Designing a minibinder against a LysR family regulator

How does a small protein hold on to a surface that mixes charged side chains, nonpolar patches and backbone hydrogen-bonding groups? Covering the nonpolar parts is favorable, but each polar group taken out of water needs a new partner. That is the problem posed by this site on a LysR family DNA-binding transcriptional regulator from Pseudomonadota.

The target sequence is: MSLGSYEVFVAIVERGSLAAAAQQLNLSPSAVSHALAAFEQSLGFSLFIRGRTGVRLTAGGEELLLTVREVLQANEKLRQHVAQLQGLETGTVTIGTISSVSVMWMPSIIRSFKERFPRIKIVIEQGGYDDVTDGILKNRVDLGFVTSPGAPGLELIPLYADPLLCITPQAFEPLNKAYMTVAELSKTNVVMQREDCGKDLHQLLNIHKVVVRACAKAVDDAAIIAMVESGLGVSVIPRLALQHYQTTAQVFPFAPPESRAIALASLGYEALSPAAREMHDQIVRYVTHWATHQ

The starting binder, 82 residues long, is: MDDDFQIEIRFPYSDGDGPNASYLFAFVLDDEFRLIVAELSLGDQTTEVDVDDDDVRVEDDDDLPADDAESALRLLRALLRR

Co-folded model of the target and the binder:
Amino acid sequence: MSLGSYEVFVAIVERGSLAAAAQQLNLSPSAVSHALAAFEQSLGFSLFIRGRTGVRLTAGGEELLLTVREVLQANEKLRQHVAQLQGLETGTVTIGTISSVSVMWMPSIIRSFKERFPRIKIVIEQGGYDDVTDGILKNRVDLGFVTSPGAPGLELIPLYADPLLCITPQAFEPLNKAYMTVAELSKTNVVMQREDCGKDLHQLLNIHKVVVRACAKAVDDAAIIAMVESGLGVSVIPRLALQHYQTTAQVFPFAPPESRAIALASLGYEALSPAAREMHDQIVRYVTHWATHQ
Amino acid sequence: MDDDFQIEIRFPYSDGDGPNASYLFAFVLDDEFRLIVAELSLGDQTTEVDVDDDDVRVEDDDDLPADDAESALRLLRALLRR
């Protein structure tokens, strides 16, 4: 068994086909196919089922993937340590993000990081909180943004308590005219987040045990805003997400205040590669400074 | 160009022919955050990302999830506008 075999295996998983993995690895498709076949032979079982449109993991492949990623992550740490001893700053850091963070924080973080580390490759895996958590726990992602409290096994650094805000059509009037309560949402039509795209509103309603009339499901914040502006219903958006949109919707705070607690998650600072530690520190430094000017 | 850097944006893929596969947007930017290369891929399919006057769009394709594409393009637009 060799690191090259592990890299082939993970590339096929990440790209969904041998041809796409070959392109990523700068190998021929036949070289990838031969490497995979040799690896499966050395294991004594198959890792993939080959179909008409690509490959799928076997049960054995799914189990092995977790351990193979641990080995590759440890090897990346070793490579970065060797590079540091040589006076070179190279490597890859993979960051799990959510859409509001990607737009509002990541551009400045990336620019500042690249000024110091131009040869470190940055990979962003964007999804919801569960996608980021899963990526960290499975060693697919080095660090990422989640909401507190996080899953067991994660180390969290608190970053920012991001207010949740109610957005409404122009004609809508809250009972108290200046704010909404979460209970009031039960008397409205509510534009919901599609669950695979966001959970903040679902979690807010669940915590308060409020049931609403879901009038639509939106795939992202822009769709939520557009549906609210059209008069379809009200919704809830984190302030960080709302800040980069121009909108005619009314915006009301909740009383009592509601927020999401954004945190930076990893398997632990000491478990991070040198490149991931530098990114971790850049993120904490940037968000801490940004938050004091909000 | 030694100072070029690559940003890859992956969207986790929970269904289809490959578990844990990702839609991949690959962008290569120079040190001034100008776009050099933009591609979108899933499996063997690659679609060029159209860039026009600092605006980026993906041509419609039945095999691509439009909402994920729009999400990736928002990050790219934020990077390009500095």
């Amino acid at each position: 068994m060799s690191l090259g075999s592990y890299e082939v295996f993970v590339a096929i998983v990440e790209r969904g086909s041998l041809a796409a993995a070959a392109q990523q690895l700068n190998l021929s498709p036949s070289a990838v196919s031969h490497a995979l076949a040799a690896f499966e032979q050395s294991l004594g079982f198959s890792l993939f089922i080959r179909g008409r449109t690509g490959v799928r993991l076997t049960a054995g492949g799914e189990e092995l993937l977790l351990t193979v990623r641990e080995v590759l992550q440890a090897n990346e740490k070793l490579r970065q340590h060797v590079a540091q001893l040589q006076g070179l700053e190279t490597g890859t850091v993979t960051i799990g993000t959510i859409s509001s963070v990607s737009v509002m924080w990541m551009p400045s973080i990336i620019r500042s990081f690249k000024e110091r580390f131009p040869r470190i490759k940055i990979v962003i895996e964007q999804g919801g909180y569960d996608d980021v958590t899963d990526g960290i726990l499975k060693n697919r992602v080095d660090l990422g943004f989640v909401t507190s409290p996080g899953a067991p096994g994660l180390e969290l650094i608190p970053l920012y308590a991001d207010p949740l805000l109610c957005i409404t059509p122009q004609a809508f009037e809250p009972l108290n005219k200046a704010y909404m309560t979460v209970a009031e949402l039960s008397k409205t039509n509510v534009v919901m987040q599609r669950e695979d795209c966001g959970k903040d509103l679902h979690q807010l309603l669940n915590i308060h045990k409020v049931v609403v009339r879901a009038c639509a499901k939106a795939v992202d914040d822009a769709a939520i805003i557009a549906m609210v502006e059209s008069g379809l219903g009200v919704s809830v958006i984190p302030r960080l997400a709302l800040q980069h949109y121009q909108t005619t919707a009314q915006v009301f705070p909740f009383a009592p205040p509601e927020s999401r607690a954004i945190a930076l998650a990893s398997l632990g600072y000491e478990a991070l590669s040198p490149a991931a530690r530098e990114m971790h520190d850049q993120i904490v430094r940037y968000v801490t400074h940004w938050a004091t000017h909000q | 160009m030694d100072d070029d850097f690559q940003i890859e944006i992956r969207f986790p893929y929970s269904d289809g022919d490959g578990p844990n596969a990702s839609y991949l947007f690959a962008f290569v930017l120079d040190d001034e955050f100008r776009l050099i290369v933009a591609e979108l891929s899933l499996g063997d399919q690659t679609t060029e990302v159209d860039v026009d006057d600092d605006d980026v769009r993906v041509e419609d394709d039945d095999d691509l999830p439009a909402d994920d594409a729009e999400s990736a393009l928002r990050l790219l637009r934020a990077l390009l506008r500095r």

Every structure and outcome here is computed, and none is measured. Each mutant is compared with the parent sequence, the best design so far, and its mutations are kept only if it does better. Mutations are always in the binder, and target residues are identified as such.

What happens with Q6L in the first strand and D17Y in a loop?

Result: The modelled interface is about as good as before. Leucine, like glutamine, only grazes target K121 and I122. Y17 settles against target T53, with no evident net benefit.

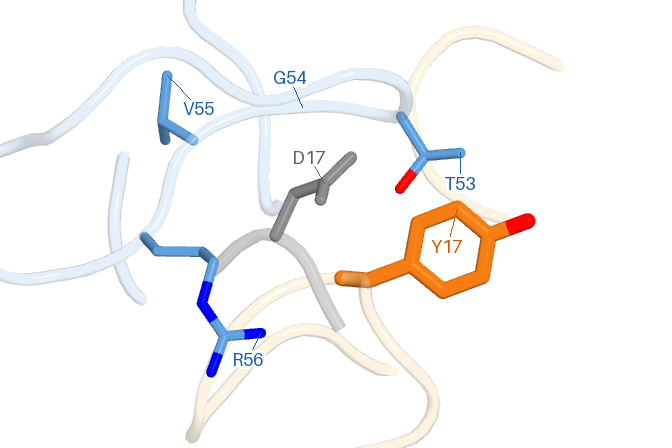
D17Y is shown with the old side chain gray, the new one orange, and target T53, G54, V55 and R56 blue. Throughout, dashed lines are the polar contacts of just the one model drawn; a bond that most other predictions lack is treated as absent in the text.

What if two aspartates become tyrosines, D4Y in a loop and D67Y in the helix?

Result: The mutant is predicted to bind more weakly. Neither tyrosine finds a lasting partner, and position 67 leaves target V219. Binder F11 and P12 also lose their packing against target Q126 and E125.

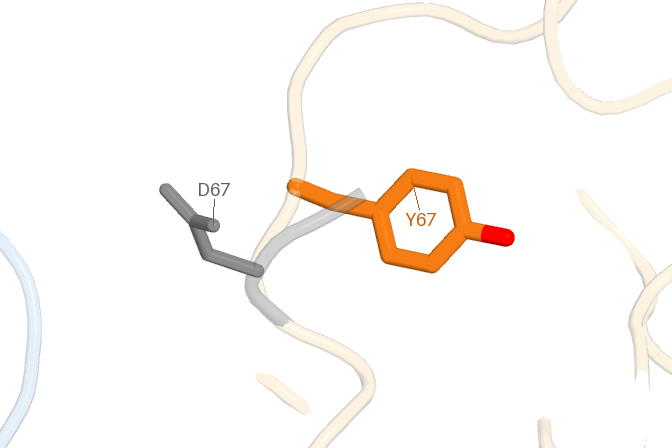
D67Y is shown with the old binder laid onto the new pose and no target residue near enough to draw.

How does R10Y in the first strand fare alongside D67L?

Result: The modelled interface deteriorates. In the parent sequence, R10 forms a salt bridge with target E14, and D67 rests on target V219. The mutant has no reliable placement, so contacts cannot tell us which mutation matters.

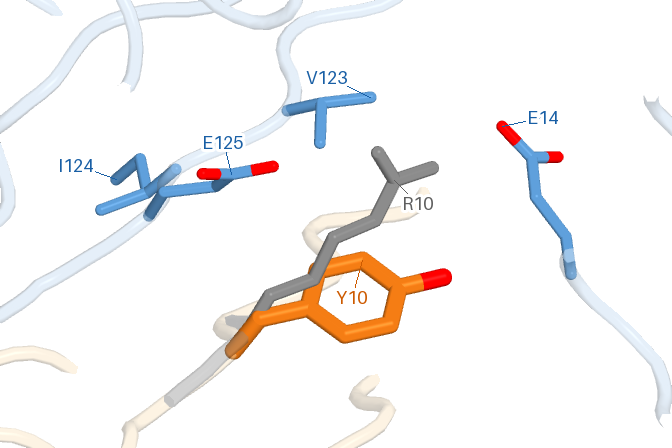
R10Y appears beside target E14, V123, I124 and E125.

What about F5L in the first strand, with D17P?

Result: Predicted binding is essentially unchanged. L5 keeps the contact with target K114 and adds target I110, while P17 only brushes target T53. Binder R10 slips off target E125.

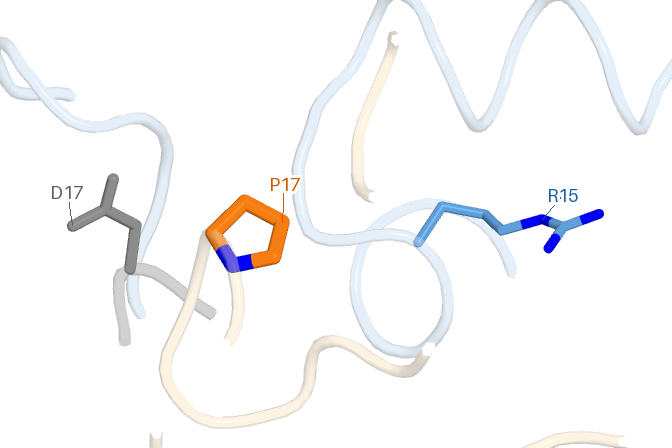
D17P is drawn with target R15, the old binder laid onto the new pose.

What follows from D17S together with L75K in the helix?

Result: The modelled interface deteriorates sharply, and the binder has no dependable pose. L75 had rested on target P107. Placing a charge against that nonpolar ring is a plausible cause, although L75K is not tested alone.

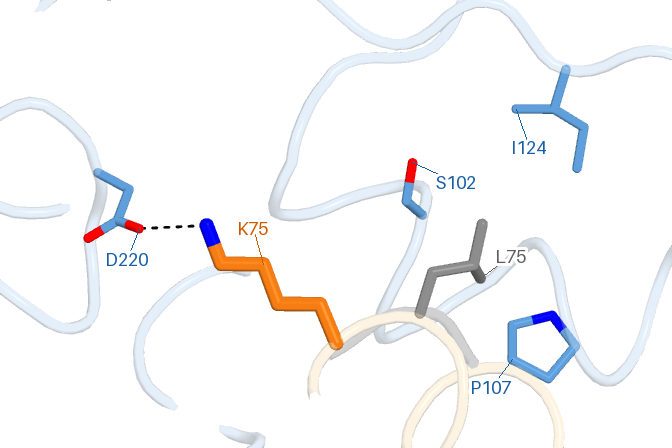
L75K is shown among target S102, P107, I124 and D220.

And if R10Y returns, now with R74N in the helix?

Result: The modelled interface holds level. Y10 loses the salt bridge but keeps the backbone hydrogen bonds to target I124 and Q126. Position 74 trades packing on target V103 for packing and a hydrogen bond with target H244. This casts suspicion on D67L in the earlier pairing, unless R74N is compensating here.

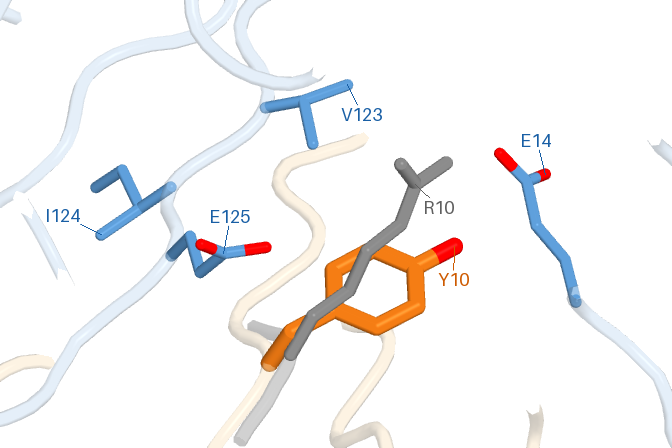
R10Y is drawn with target E14 and V123 through E125.

What do P19N in the second strand and A78R in the helix do?

Result: This mutant is predicted to bind more tightly and becomes the parent sequence. Position 19 shifts from target L57 to R56. R78 still lies against target P107, but also reaches target V103 and hydrogen-bonds to its backbone, while binder R74 gains hydrogen bonds to target H244. Arginine's long stem and polar tip may suit this spot, though either mutation could be responsible.

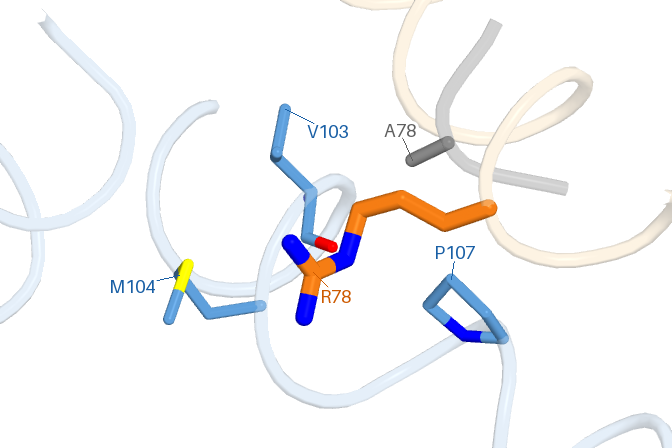
A78R appears with target V103, M104 and P107.

How does the binder take I7V in the first strand plus L75F, R78D and L79Q in the helix?

Result: Predicted binding is far weaker, with no trustworthy pose. The original residues covered target S102, V103, P107, I110 and R111. Changing both the shape and the polarity of this face probably spoils the fit.

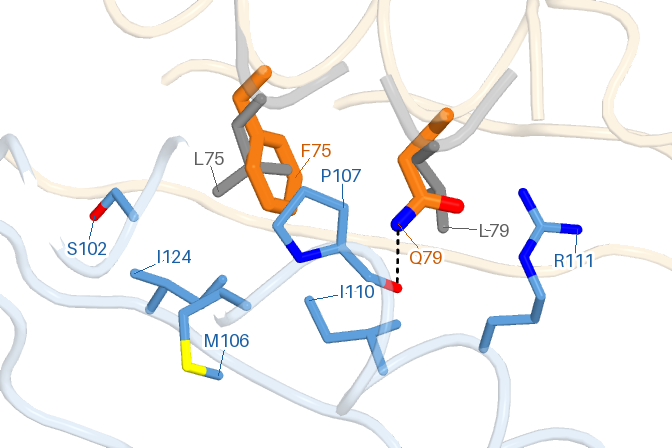
L75F and L79Q are shown with target residues including P107, I110 and R111.

What comes of F5M with the loop mutation E59T?

Result: The modelled interface improves, and both mutations are kept. M5 lies against target K114 as phenylalanine did, and position 59 has no stable contact before or after. The gains appear elsewhere: binder Q6 pairs with the backbone of target I122, binder D17 forms a salt bridge with target R52, and binder N19 hydrogen-bonds to target T53. Flexible methionine may let the strand settle.

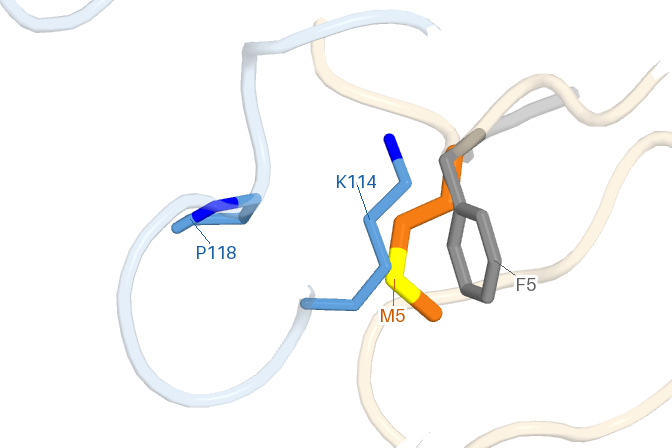
F5M is drawn beside target K114 and P118.

What if the first strand's charges change, through E8Q and R10E?

Result: The mutant is predicted to bind much more weakly and cannot be placed with confidence. E8 had formed a salt bridge with target K121, and R10 another with target E14. Neutralizing one charge and reversing the other probably costs both bridges and adds repulsion.

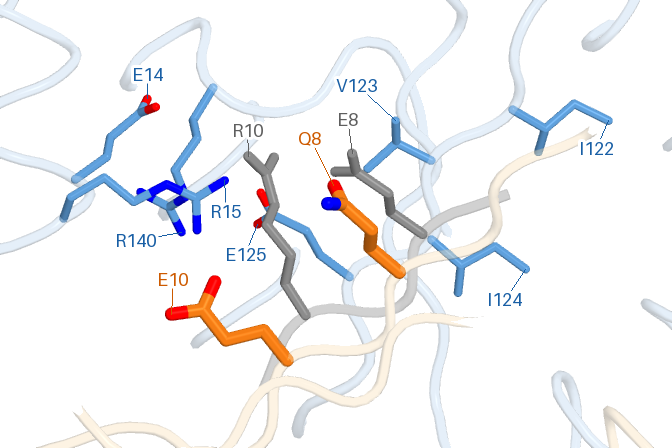
E8Q and R10E appear with target residues including E14, R15 and I122 through E125.

How do the helix neighbors D67E and D68Y fare?

Result: Tighter binding is predicted, so both join the parent sequence. The longer E67 reaches a hydrogen bond with target S99, though it stays near the like charge of target D220. Y68 makes no lasting contact, but removing an acid near this acidic region may help. Binder Q6 gains a backbone hydrogen bond to target K114, while binder D17 loses its salt bridge.

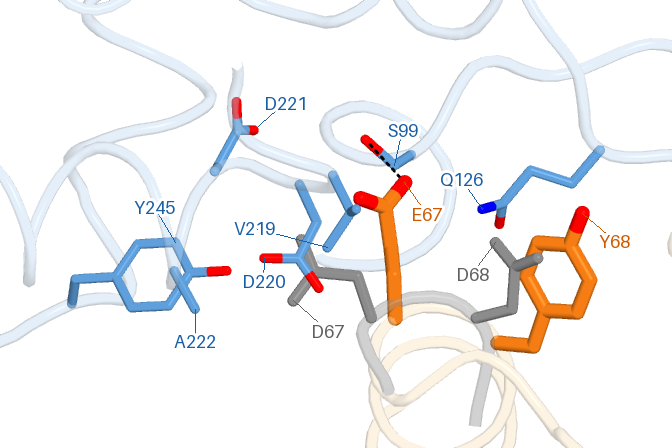
D67E and D68Y are shown with target residues including S99, Q126 and D220.

What happens when D4E and D15N accompany R74W and L79N?

Result: The modelled interface deteriorates severely, leaving the pose uncertain. Previously D15 hydrogen-bonded to target T53, R74 lay on target V103 and H244, and L79 covered target P107, I110 and R111. Both mutants with a polar residue at 79 fare badly, suggesting a need for nonpolar packing, though neither isolates it.

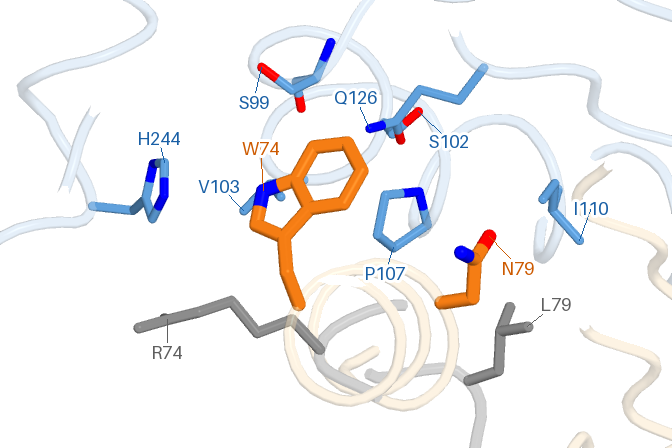
L79N and R74W are laid onto the earlier design's pose, near target V103, P107, I110 and H244.

What about S22N in the second strand, D44Q in a loop, and E67D and R74L in the helix?

Result: Weaker binding is predicted. N22 gains a hydrogen bond to the backbone of target E14, and Q44 stays on target A19. However, D67 no longer reaches target S99 and L74 lacks the contact with target H244, losses that may outweigh the gain.

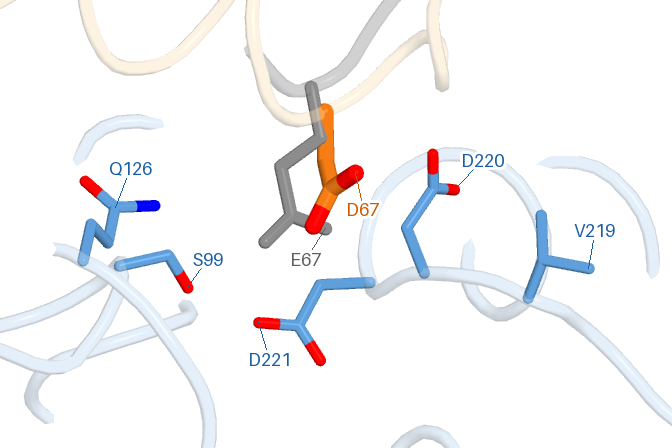
E67D is drawn with target S99, Q126 and V219 through D221.

Where do A21R, L24I and L29I in the second strand lead, with R82P at the chain's end?

Result: The modelled interface improves, and all four are carried forward. R21 hydrogen-bonds to the backbone of target T53, I24 rests more fully on target R15, I29 grazes target K114, and P82 meets target R111. Binder D3 and M5 also gain contacts while a few others lapse, so the credit belongs to the set.

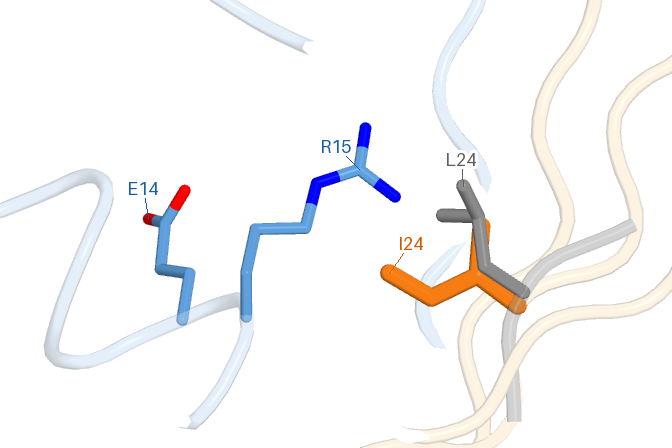
L24I appears beside target E14 and R15.

How do N20Q and I29R, in that same strand, turn out?

Result: The mutant is predicted to bind far more weakly. Q20 only skims target V13, and R29 loses the light touch on target K114, perhaps through charge repulsion. Binder D3 leaves target K114 and P118, and binder M5 leaves target I122.

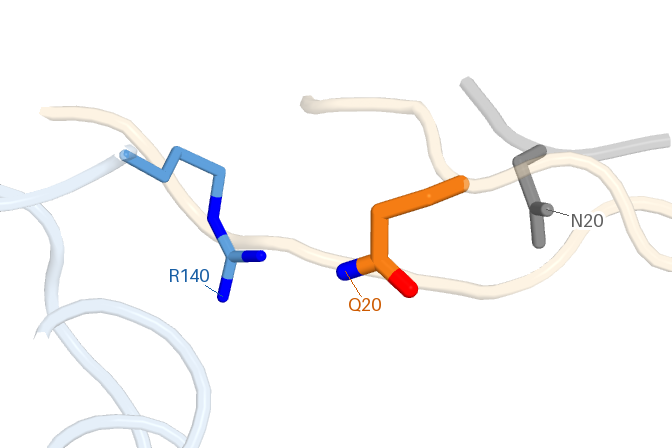
N20Q is shown with target R140.

What if R10E comes with the loop mutations D2L, D17E and F33L?

Result: The modelled interface deteriorates greatly. E10 keeps its backbone hydrogen bonds but loses the bridge to target E14 and sits near the like charge of target E125. L33 gives up phenylalanine's packing on target R111 and K114. L2 hardly engages, and a backbone hydrogen bond between E17 and target R56 apparently cannot compensate.

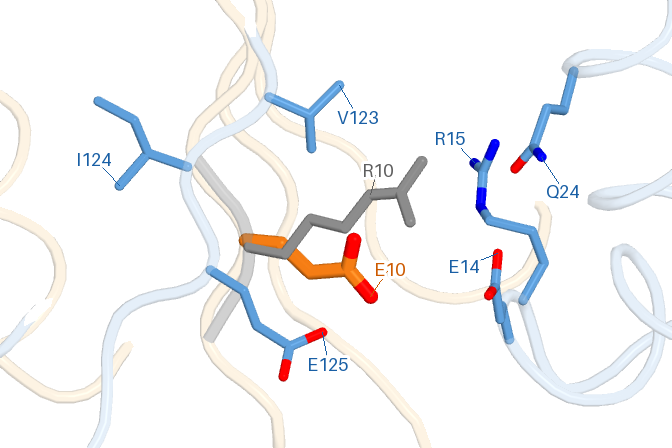
R10E is drawn among target residues including E14, R15 and E125.

What do Q6P in the first strand and S71A in the helix bring?

Result: Predicted binding weakens. P6 keeps its contacts with target K121 and I122, but A71 has no hydroxyl to hydrogen-bond with target Q126. Binder E70 and R74 also lose hydrogen bonds to target Y245 and H244, which suggests that the helix loosens its hold.

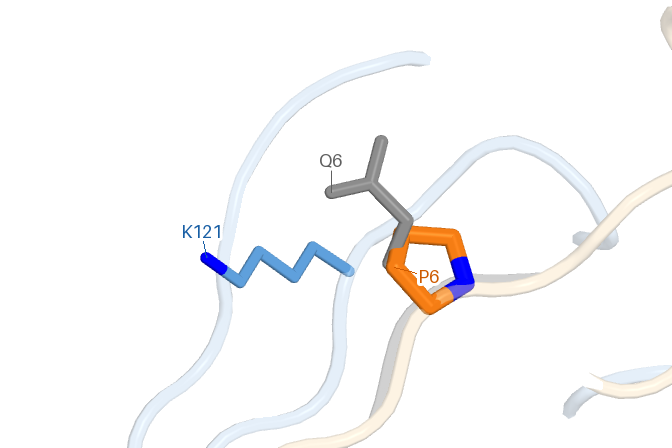
Q6P appears beside target K121.

The best design carries F5M, P19N, A21R, L24I, L29I, E59T, D67E, D68Y, A78R and R82P. Its interface is modelled with confidence, and it is predicted to bind far more tightly than the start.

Its sequence is: MDDDMQIEIRFPYSDGDGNNRSYIFAFVIDDEFRLIVAELSLGDQTTEVDVDDDDVRVTDDDDLPAEYAESALRLLRRLLRP

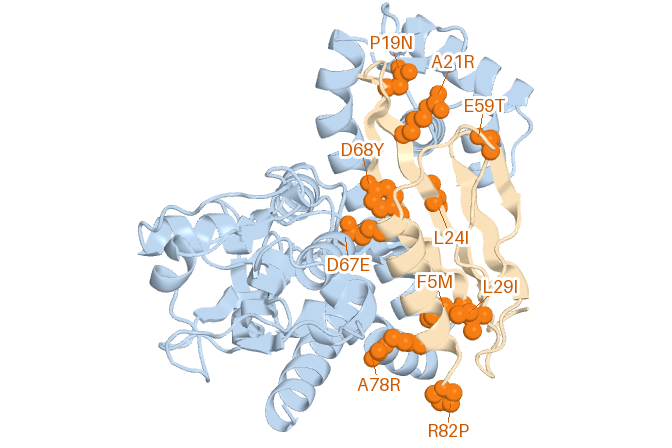
The whole complex shows the target in pale blue and the binder in pale orange, with side chains that differ from the start as orange spheres.

So what does this target want? The predictions favor a binder strand whose positions 6, 8 and 10 pair with the backbone of target I122, I124 and Q126. An acid at 8 complements target R15 and K121, and arginine at 10 complements target E14. Tyrosine at 10 is tolerated in one pairing, whereas both mutants with glutamate there fare much worse.

Along the helix, the predictions favor leucines at 75 and 79 over target P107 and I110, and arginines at 74 and 78 reaching the backbone of target H244 and V103. They also favor serine at 71 for target Q126, and glutamate at 67. Binder M5, I24, F33 and P82 add packing, and binder R21 adds a hydrogen bond. Because the mutations come in groups, each preference is an inference, but the changes to avoid appear to be an acid at 10 or 78, a polar or charged residue at 75 or 79, a bulky hydrophobic residue at 67, and arginine at 29.